# Shaping a minibinder for the AseR repressor

A phenylalanine stands out on one helix of AseR, a bacterial helix-turn-helix transcriptional repressor. Its greasy ring lies among polar and charged neighbors, with a lysine on either side, and an 80-residue minibinder is modeled against this mixed surface. All structures and binding outcomes here are computed, and none is measured.

Target sequence: MDELLSLFKALSDETRLRIVKLLENGELCVCHLVAAVNMSQPKVSFHLKALKEAGLVKDRREGKWMHYRLNESDLFKRLLFLSIADRVTEEEMADDRRRLEAFMASRAEELPDVSAGCCAGA

Starting binder: GLEELIRQIIENYFRGNEEAVKELLRRIIRENGLEDKPAYDVFLFVLDALHDVMKELGYDVDEDMEDMAEYVYNLIREVL

Structure prediction before any mutation:
């Protein structure tokens, strides 16, 4: 029971729902999430910690950068993430997507080898 | 140890005693060998401990931690 309550408490936040939606298509670096949700990095890091503590995301350090992905380890979580992705519309995420795209475009201009860098000087 | 210093940070944060929080952060940094780490790595270290202690003390993590995380990060950058 405690694990299930923790999961739903973590999802009872608009910022964390946006983060889950942003992660629907795969792993993102913390700087992508910061750009997309338009919050300071320490505030985003708090939300990511809360999601991780609830078992909803996994982190991975690659060099000096932290990457996050949805924890799709069981069927319940996979169905939950699909349900969230279905209910949170792209219209609601339009600004988040626009900011993410702008961030990724600026990184591509600065770093010809974009496969190597996601967070510069974050 | 670390848990006790974090408890004191939380207490002094809510009392508005910024200088006490700075001294506690300097002590955490010194006692855990974090002087040469980037500010963000020091912050992640402190954030993990803050989250655990805030829940243990019965605070509403969602109401208090977002602003506290930013506050603490900014102070880490000042003292590091």
């Amino acid at each position: 029971m405690d694990e299930l309550l923790s999961l739903f408490k973590a999802l009872s936040d608009e910022t964390r729902l946006r983060i889950v939606k942003l992660l629907e298509n795969g792993e993102l670096c913390v700087c992508h999430l910061v750009a997309a949700v338009n919050m300071s990095q320490p505030k985003v890091s708090f939300h990511l910690k809360a999601l991780k503590e609830a078992g909803l995301v996994k982190d991975r350090r690659e060099g000096k950068w932290m990457h996050y992905r949805l924890n799709e380890s069981d069927l319940f979580k996979r169905l939950l993430f699909l349900s969230i992705a279905d209910r949170v519309t792209e219209e609601e995420m339009a600004d988040d997507r626009r900011r993410l795209e702008a961030f990724m475009a600026s990184r591509a201009e600065e770093l010809p080898d974009v496969s190597a860098g996601c967070c510069a000087g974050a | 140890g670390l848990e006790e210093l974090i408890r004191q940070i939380i207490e002094n944060y809510f009392r508005g005693n910024e200088e006490a929080v700075k001294e506690l952060l300097r002590r955490i940094i010194r006692e855990n060998g974090l002087e040469d780490k980037p500010a963000y790595d020091v912050f992640l270290f402190v954030l993990d401990a803050l989250h655990d202690v805030m829940k243990e003390l019965g605070y509403d993590v969602d109401e208090d931690m977002e602003d506290m995380a930013e506050y603490v990060y900014n102070l880490i950058r000042e003292v590091l």

In the starting model, the binder's helix 3 runs past the target's Gln41, Ser45 and Lys49, while helix 4 meets the target's Pro42, Lys43 and that phenylalanine, Phe46. Each mutant is built on the best design so far and compared with it. Substitutions always refer to the binder, and because they come in pairs, an outcome belongs to both together.

## The two contact helices

The first mutant carries E66L and E70H, and it appears to impair binding severely. In the starting binder, Glu66 lies against the target's Met39, Lys43 and Phe46 and hydrogen-bonds to His47. Binder Glu70, a turn further along helix 4, hydrogen-bonds to the target's Ser40, rests on Pro42 and forms a salt bridge with Lys43. The mutant yields no reliable docked structure, plausibly because both negative charges are gone from beside that lysine.

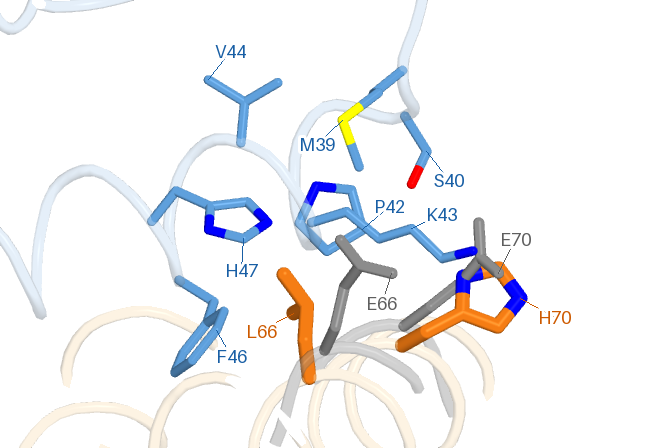
E66L and E70H, overlaid on the earlier design's pose near target Ser40, Lys43, Phe46 and His47, with old side chains gray, new ones orange and target residues blue. These views use one predicted model apiece and draw its polar contacts as dashes; the text follows the consensus of the predictions, so the two can differ.

With H51W and V61K, the binder is predicted to grip the target better. Binder His51 touches the target's Lys49 and Glu53; tryptophan keeps both and extends to Phe46 and Ala50. Its broad ring probably covers more nonpolar surface. Binder Lys61 gives up valine's contact with Phe46, while Asp62 moves against that ring and near the target's like-charged Asp13. Both substitutions are carried forward.

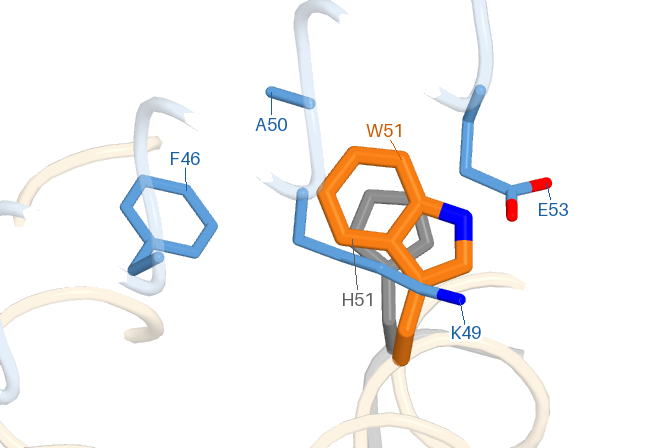
H51W beside target Phe46, Lys49, Ala50 and Glu53.

Swapped into the best design so far, D41Q and E70R sharply weaken predicted binding. Binder Asp41 normally pairs with the target's Arg61, and Glu70 with Lys43. One acid becomes neutral and the other positive, so Arg70 would be expected to repel its former partner. The model cannot place this mutant with confidence.

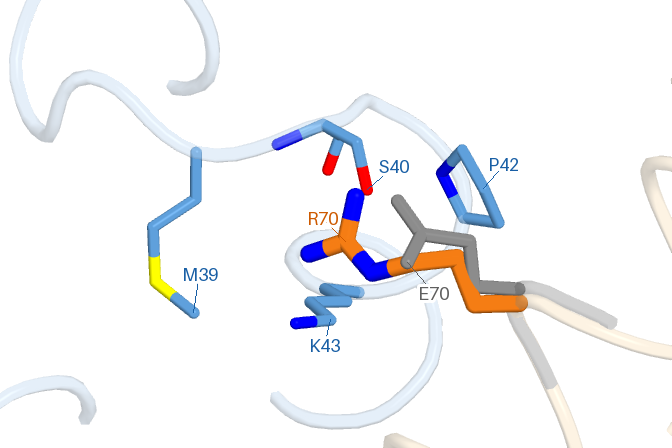
E70R, overlaid on the earlier design's pose near target Ser40, Pro42 and Lys43.

Modeled next are E4S and D36G, which appear to leave binding about the same. Binder position 4 is in helix 1 and position 36 in a loop, and neither makes lasting contact with AseR before or after. The pair is not kept.

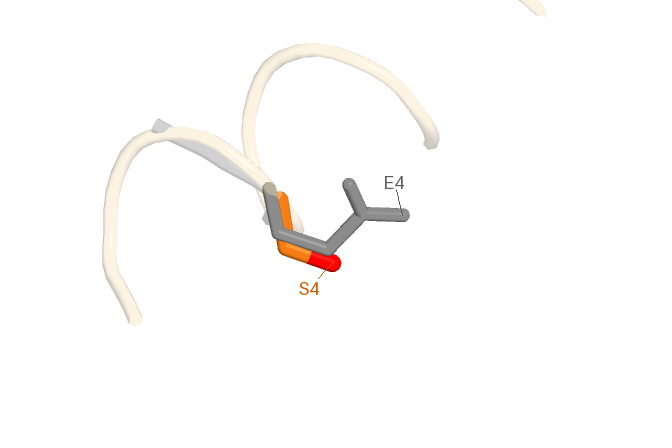
E4S, with no target residue close enough to draw.

## Around the target's Phe46 and His47

With Y40H and E66D, the modeled grip is far worse. Binder Tyr40, on helix 3, lies against the target's Gln41 and Ser45 and hydrogen-bonds to the serine; histidine bonds to Gln41 instead. Binder Asp66 keeps the charge and the hydrogen bond to His47 but is one carbon shorter. Other binder residues settle against Phe46, suggesting that the interface shifts to accommodate the shorter side chains.

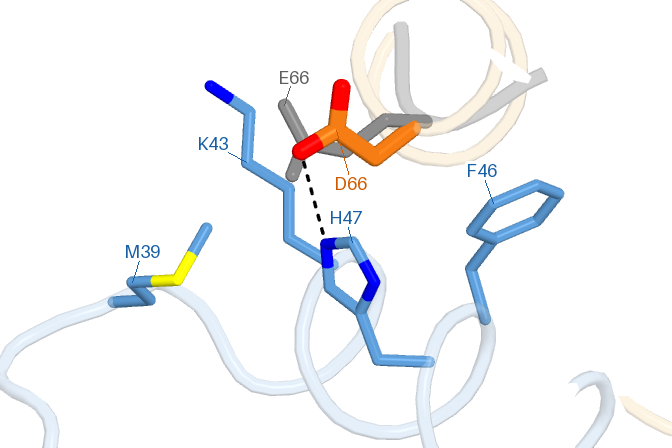
E66D beside target Met39, Lys43, Phe46 and His47.

Introducing L47I and E66Q greatly impairs predicted binding. Binder Leu47 rests on the target's Ser45, and isoleucine moves its branch closer to the backbone. Glutamine at binder position 66 matches glutamate's length without its charge. Either change could matter, but no trustworthy arrangement of the complex emerges to show which.

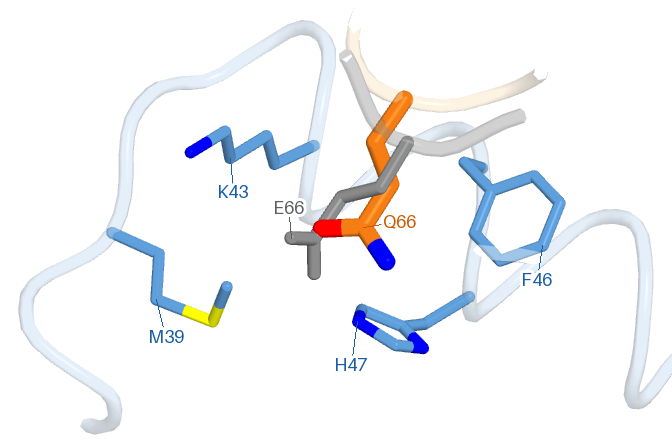
E66Q, overlaid on the earlier design's pose near target Lys43, Phe46 and His47.

The mutant combining F43L and E66D also appears to bind far more weakly. Binder Phe43, on helix 3, spans the target's Pro42 and Ser45, whereas leucine reaches only the proline. Binder Asp66 again holds His47, and Leu47 and Met54 again move onto the target's Phe46. The repetition suggests that the right charge at position 66 may not be enough.

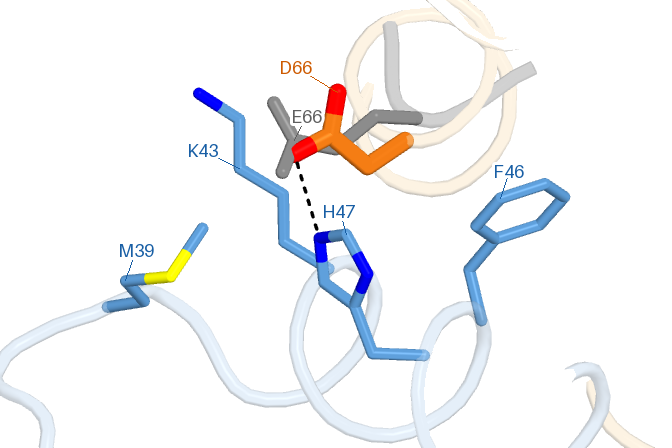
E66D beside target Lys43, Phe46 and His47.

With E18K and D64Y, the binder is expected to grip better. Neither position, in binder helices 2 and 4 respectively, touches the target steadily before or after. Elsewhere, binder Glu66 regains its contact with the target's Met39, and Asp62 draws away from Phe46 and the like-charged Asp13. Any benefit is presumably indirect, and the contacts do not establish its cause. Both substitutions join the best design so far.

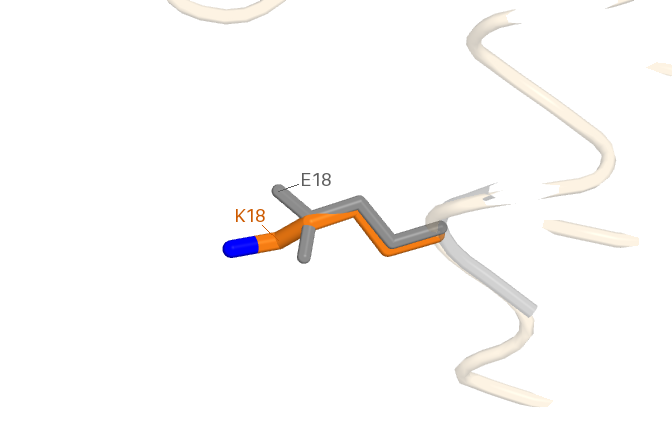
E18K, with no target residue near enough to show.

Placed in this new background, Y40V and E66G weaken predicted binding. Binder Val40 only grazes the target's Gln41 and cannot hydrogen-bond to Ser45. Gly66 loses the bond to His47 and nearly all its packing, and binder Glu70 slips off Pro42. The penalty is smaller than in the aspartate mutants, though the partner substitutions and background differ.

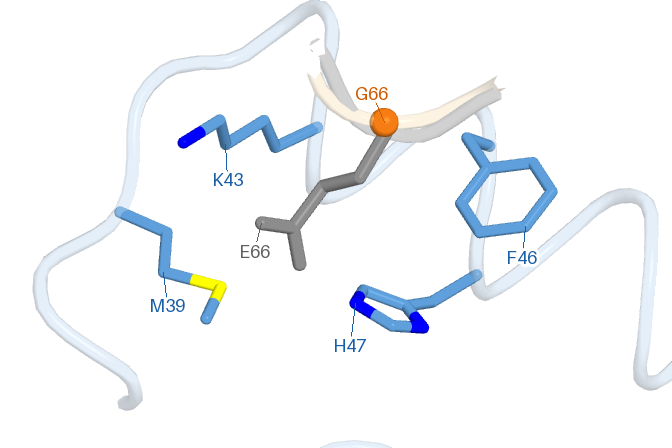
E66G beside target Met39, Lys43, Phe46 and His47.

## Helix 3 and the charged rim

The next model contains E23Q and W51Y, and it appears to impair binding. Binder position 23, in helix 2, stays clear of the target. Tyr51 touches the same target residues as tryptophan, perhaps covering them less fully with its smaller ring. Binder Asp52 and Asp62 also approach the target's acidic Glu53 and Asp13, respectively, and Glu66 loses Met39. The same set of partners need not mean an equally good fit.

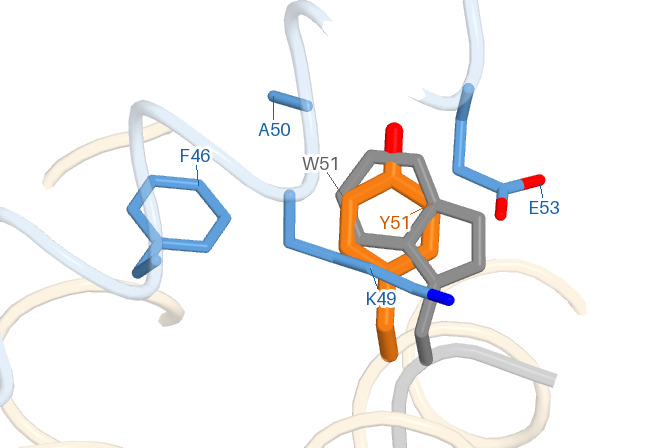
W51Y beside target Phe46, Lys49, Ala50 and Glu53.

With L44E and D62Y, the computed grip is worse. Binder Leu44 only brushes the target's Ser45, Arg61 and Met66, and glutamate there gains a hydrogen bond to Ser45. On helix 4, binder Tyr62 lies against the target's Lys9, Ala10 and Arg16 but sacrifices aspartate's salt bridge to that arginine. The new contacts apparently do not repay the lost charge pair or the cost of placing an acid at position 44.

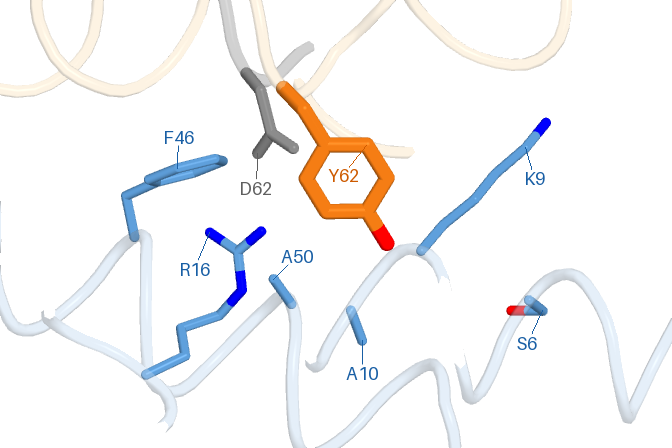
D62Y near target Lys9, Ala10, Arg16 and Phe46.

Swapping in D41E and L44E severely impairs predicted binding. Binder Glu41 keeps its charge yet loses the salt bridge to the target's Arg61. Glu44 again bonds to the target's Ser45, while binder Tyr40 loses its own bond to that serine and Phe43 lifts off it. The new hydrogen bond may simply displace an existing one.

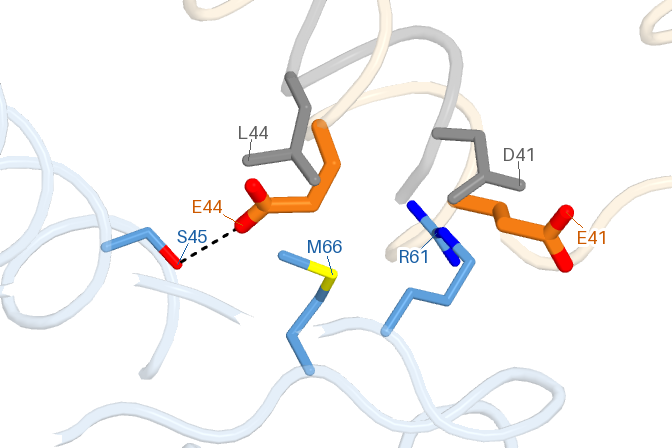
L44E and D41E near target Ser45, Arg61 and Met66.

Modeled together, D62A and E70D appear to weaken binding greatly. Binder Ala62 can make only a glancing contact with the target's Arg16. Asp70 retains the hydrogen bond to Ser40 but loses both the packing on Pro42 and the salt bridge to Lys43. Helix 4 thus gives up charge pairing at well-separated points, a likely source of the loss.

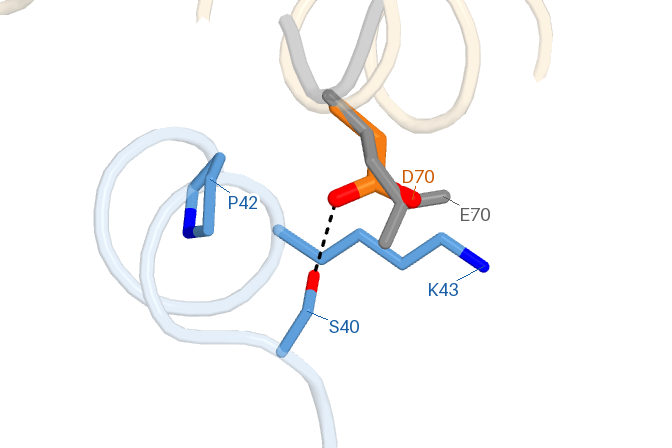
E70D beside target Ser40, Pro42 and Lys43.

## The target's Lys43 and its surroundings

With Y40N and E66M, the binder is predicted to hold the target less well. Binder Asn40 bonds to the target's Gln41 and touches Trp65, leaving Ser45 behind. Methionine at binder position 66 lies along the target's Lys43, Phe46 and His47 but makes no hydrogen bond. Binder Asp67 also loses its salt bridge to Lys43. Packing alone seems not to replace the polar network.

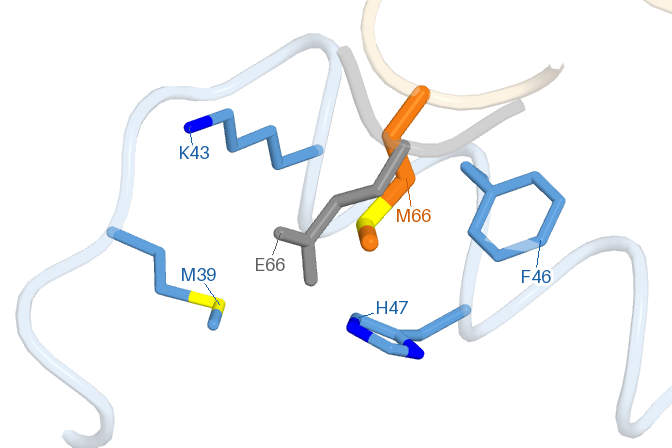
E66M near target Met39, Lys43, Phe46 and His47.

Brought into the best design so far, L44Y and E66H cause a large drop in predicted binding. Binder Tyr44 reaches the target's Met66 and hydrogen-bonds to Tyr68. Binder His66 touches Lys43 and His47 but loses Met39, Phe46 and the hydrogen bond. The salt bridges from binder Asp41 and Asp67 disappear too, so the rings may fit only by displacing their neighbors.

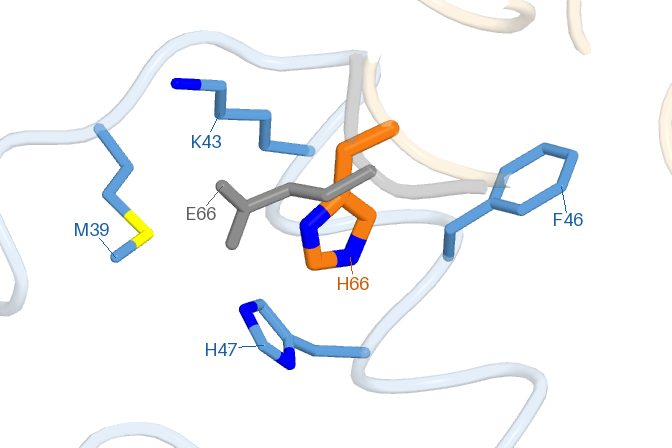
E66H near target Met39, Lys43, Phe46 and His47.

Another mutant pairs F43M with E70D, and it appears to impair binding heavily. Binder Met43 keeps the target's Pro42 but loses Ser45, and Tyr40 trades its bond to that serine for contacts with Val30, Trp65 and Met66. This time binder Asp70 does form the Lys43 salt bridge, although Asp67 loses its own. Both Asp70 mutants miss Pro42, suggesting that glutamate's extra carbon helps packing.

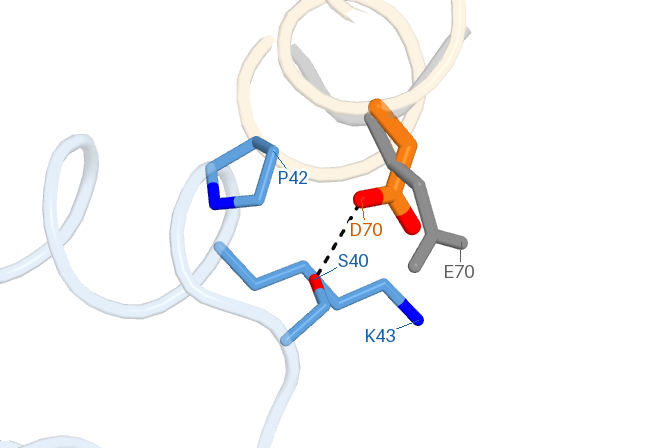
E70D near target Ser40, Pro42 and Lys43.

With E66K and Y73E, the modeled grip is much worse. Binder Lys66 has no stable partner, consistent with repulsion from the target's Lys43. Binder Tyr73, on helix 4, normally covers Pro42, whereas Glu73 turns up against Phe46 and pairs with Lys49. This implies that the binder has moved, and Glu70 indeed loses its packing on Pro42 and Lys43.

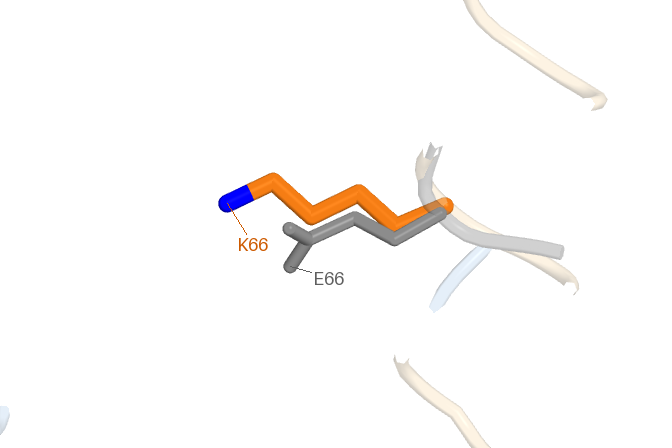
E66K, with the old binder overlaid on the new pose and no target residue close enough to draw.

Introducing K37E and V53A does not appreciably alter predicted binding. Binder position 37 lies in a loop and position 53 in helix 3, and neither engages the target in either form. Even a charge reversal seems tolerated away from the interface. The pair is not adopted.

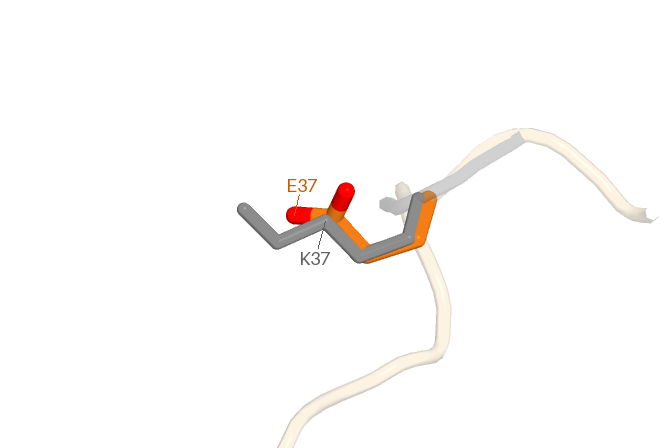
K37E, with no target residue within drawing range.

The mutant bearing L44V and E70H appears to bind far more weakly. Binder Val44 loses leucine's light touch on the target. His70 keeps a hydrogen bond to the target's Ser40 and lies against Lys43, but lacks the salt bridge and the Pro42 contact. As with aspartate, preserving the serine bond seems insufficient.

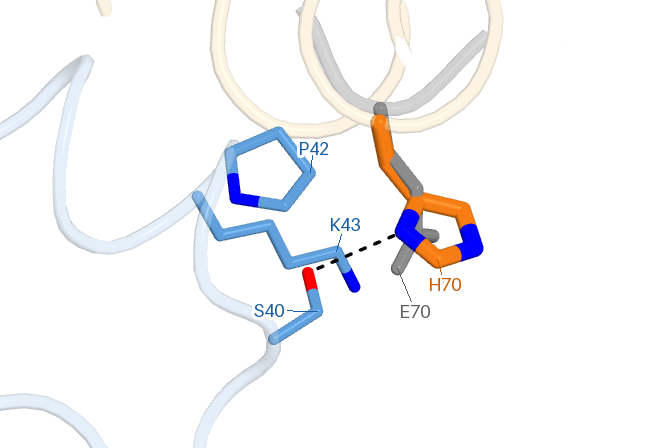
E70H beside target Ser40, Pro42 and Lys43.

## The whole interface

The best design overall carries E18K, H51W, V61K and D64Y. It is predicted to bind far better than the starting binder, and its interface is modeled with confidence.

Final binder: GLEELIRQIIENYFRGNKEAVKELLRRIIRENGLEDKPAYDVFLFVLDALWDVMKELGYDKDEYMEDMAEYVYNLIREVL

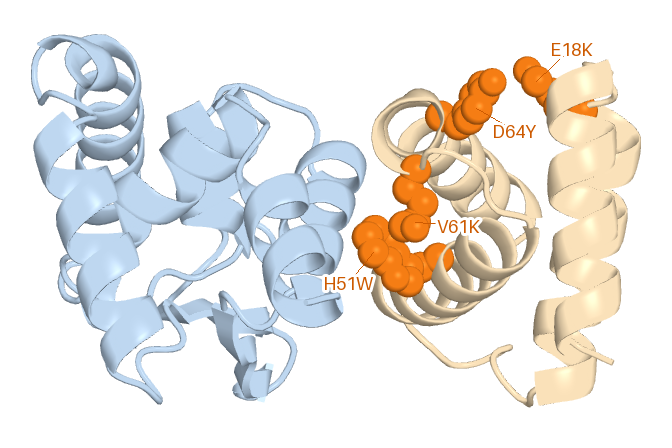
The final complex, with the target pale blue, the binder pale orange and side chains that differ from the start shown as orange spheres.

## What AseR wants from a binder

The predictions favor glutamates at binder positions 66 and 70, beside the target's Lys43. Glu66 combines packing on Met39 and Phe46 with a hydrogen bond to His47, while Glu70 links Ser40, Pro42 and Lys43. Every mutant altering either fares worse, although each also carries another substitution. Binder Asp41, Asp48, Asp62 and Asp67 complete the charge pairing with the target's Arg61, Lys49, Arg16 and Lys43, respectively.

Among these charges, the models favor broad nonpolar contact. Binder Trp51 and Met65 cover the target's Phe46, with the tryptophan extending over Lys49, Ala50 and Glu53. Binder Phe43 and Tyr73 cover Pro42, Leu47 rests on Ser45, and Tyr40 hydrogen-bonds to that serine. Leucine remains the preferred residue at binder position 44 despite its light contact.

The predictions argue against shortening, neutralizing or reversing the helix 4 glutamates, shrinking the interface aromatics, and gaining a new contact at the expense of an established salt bridge or hydrogen bond.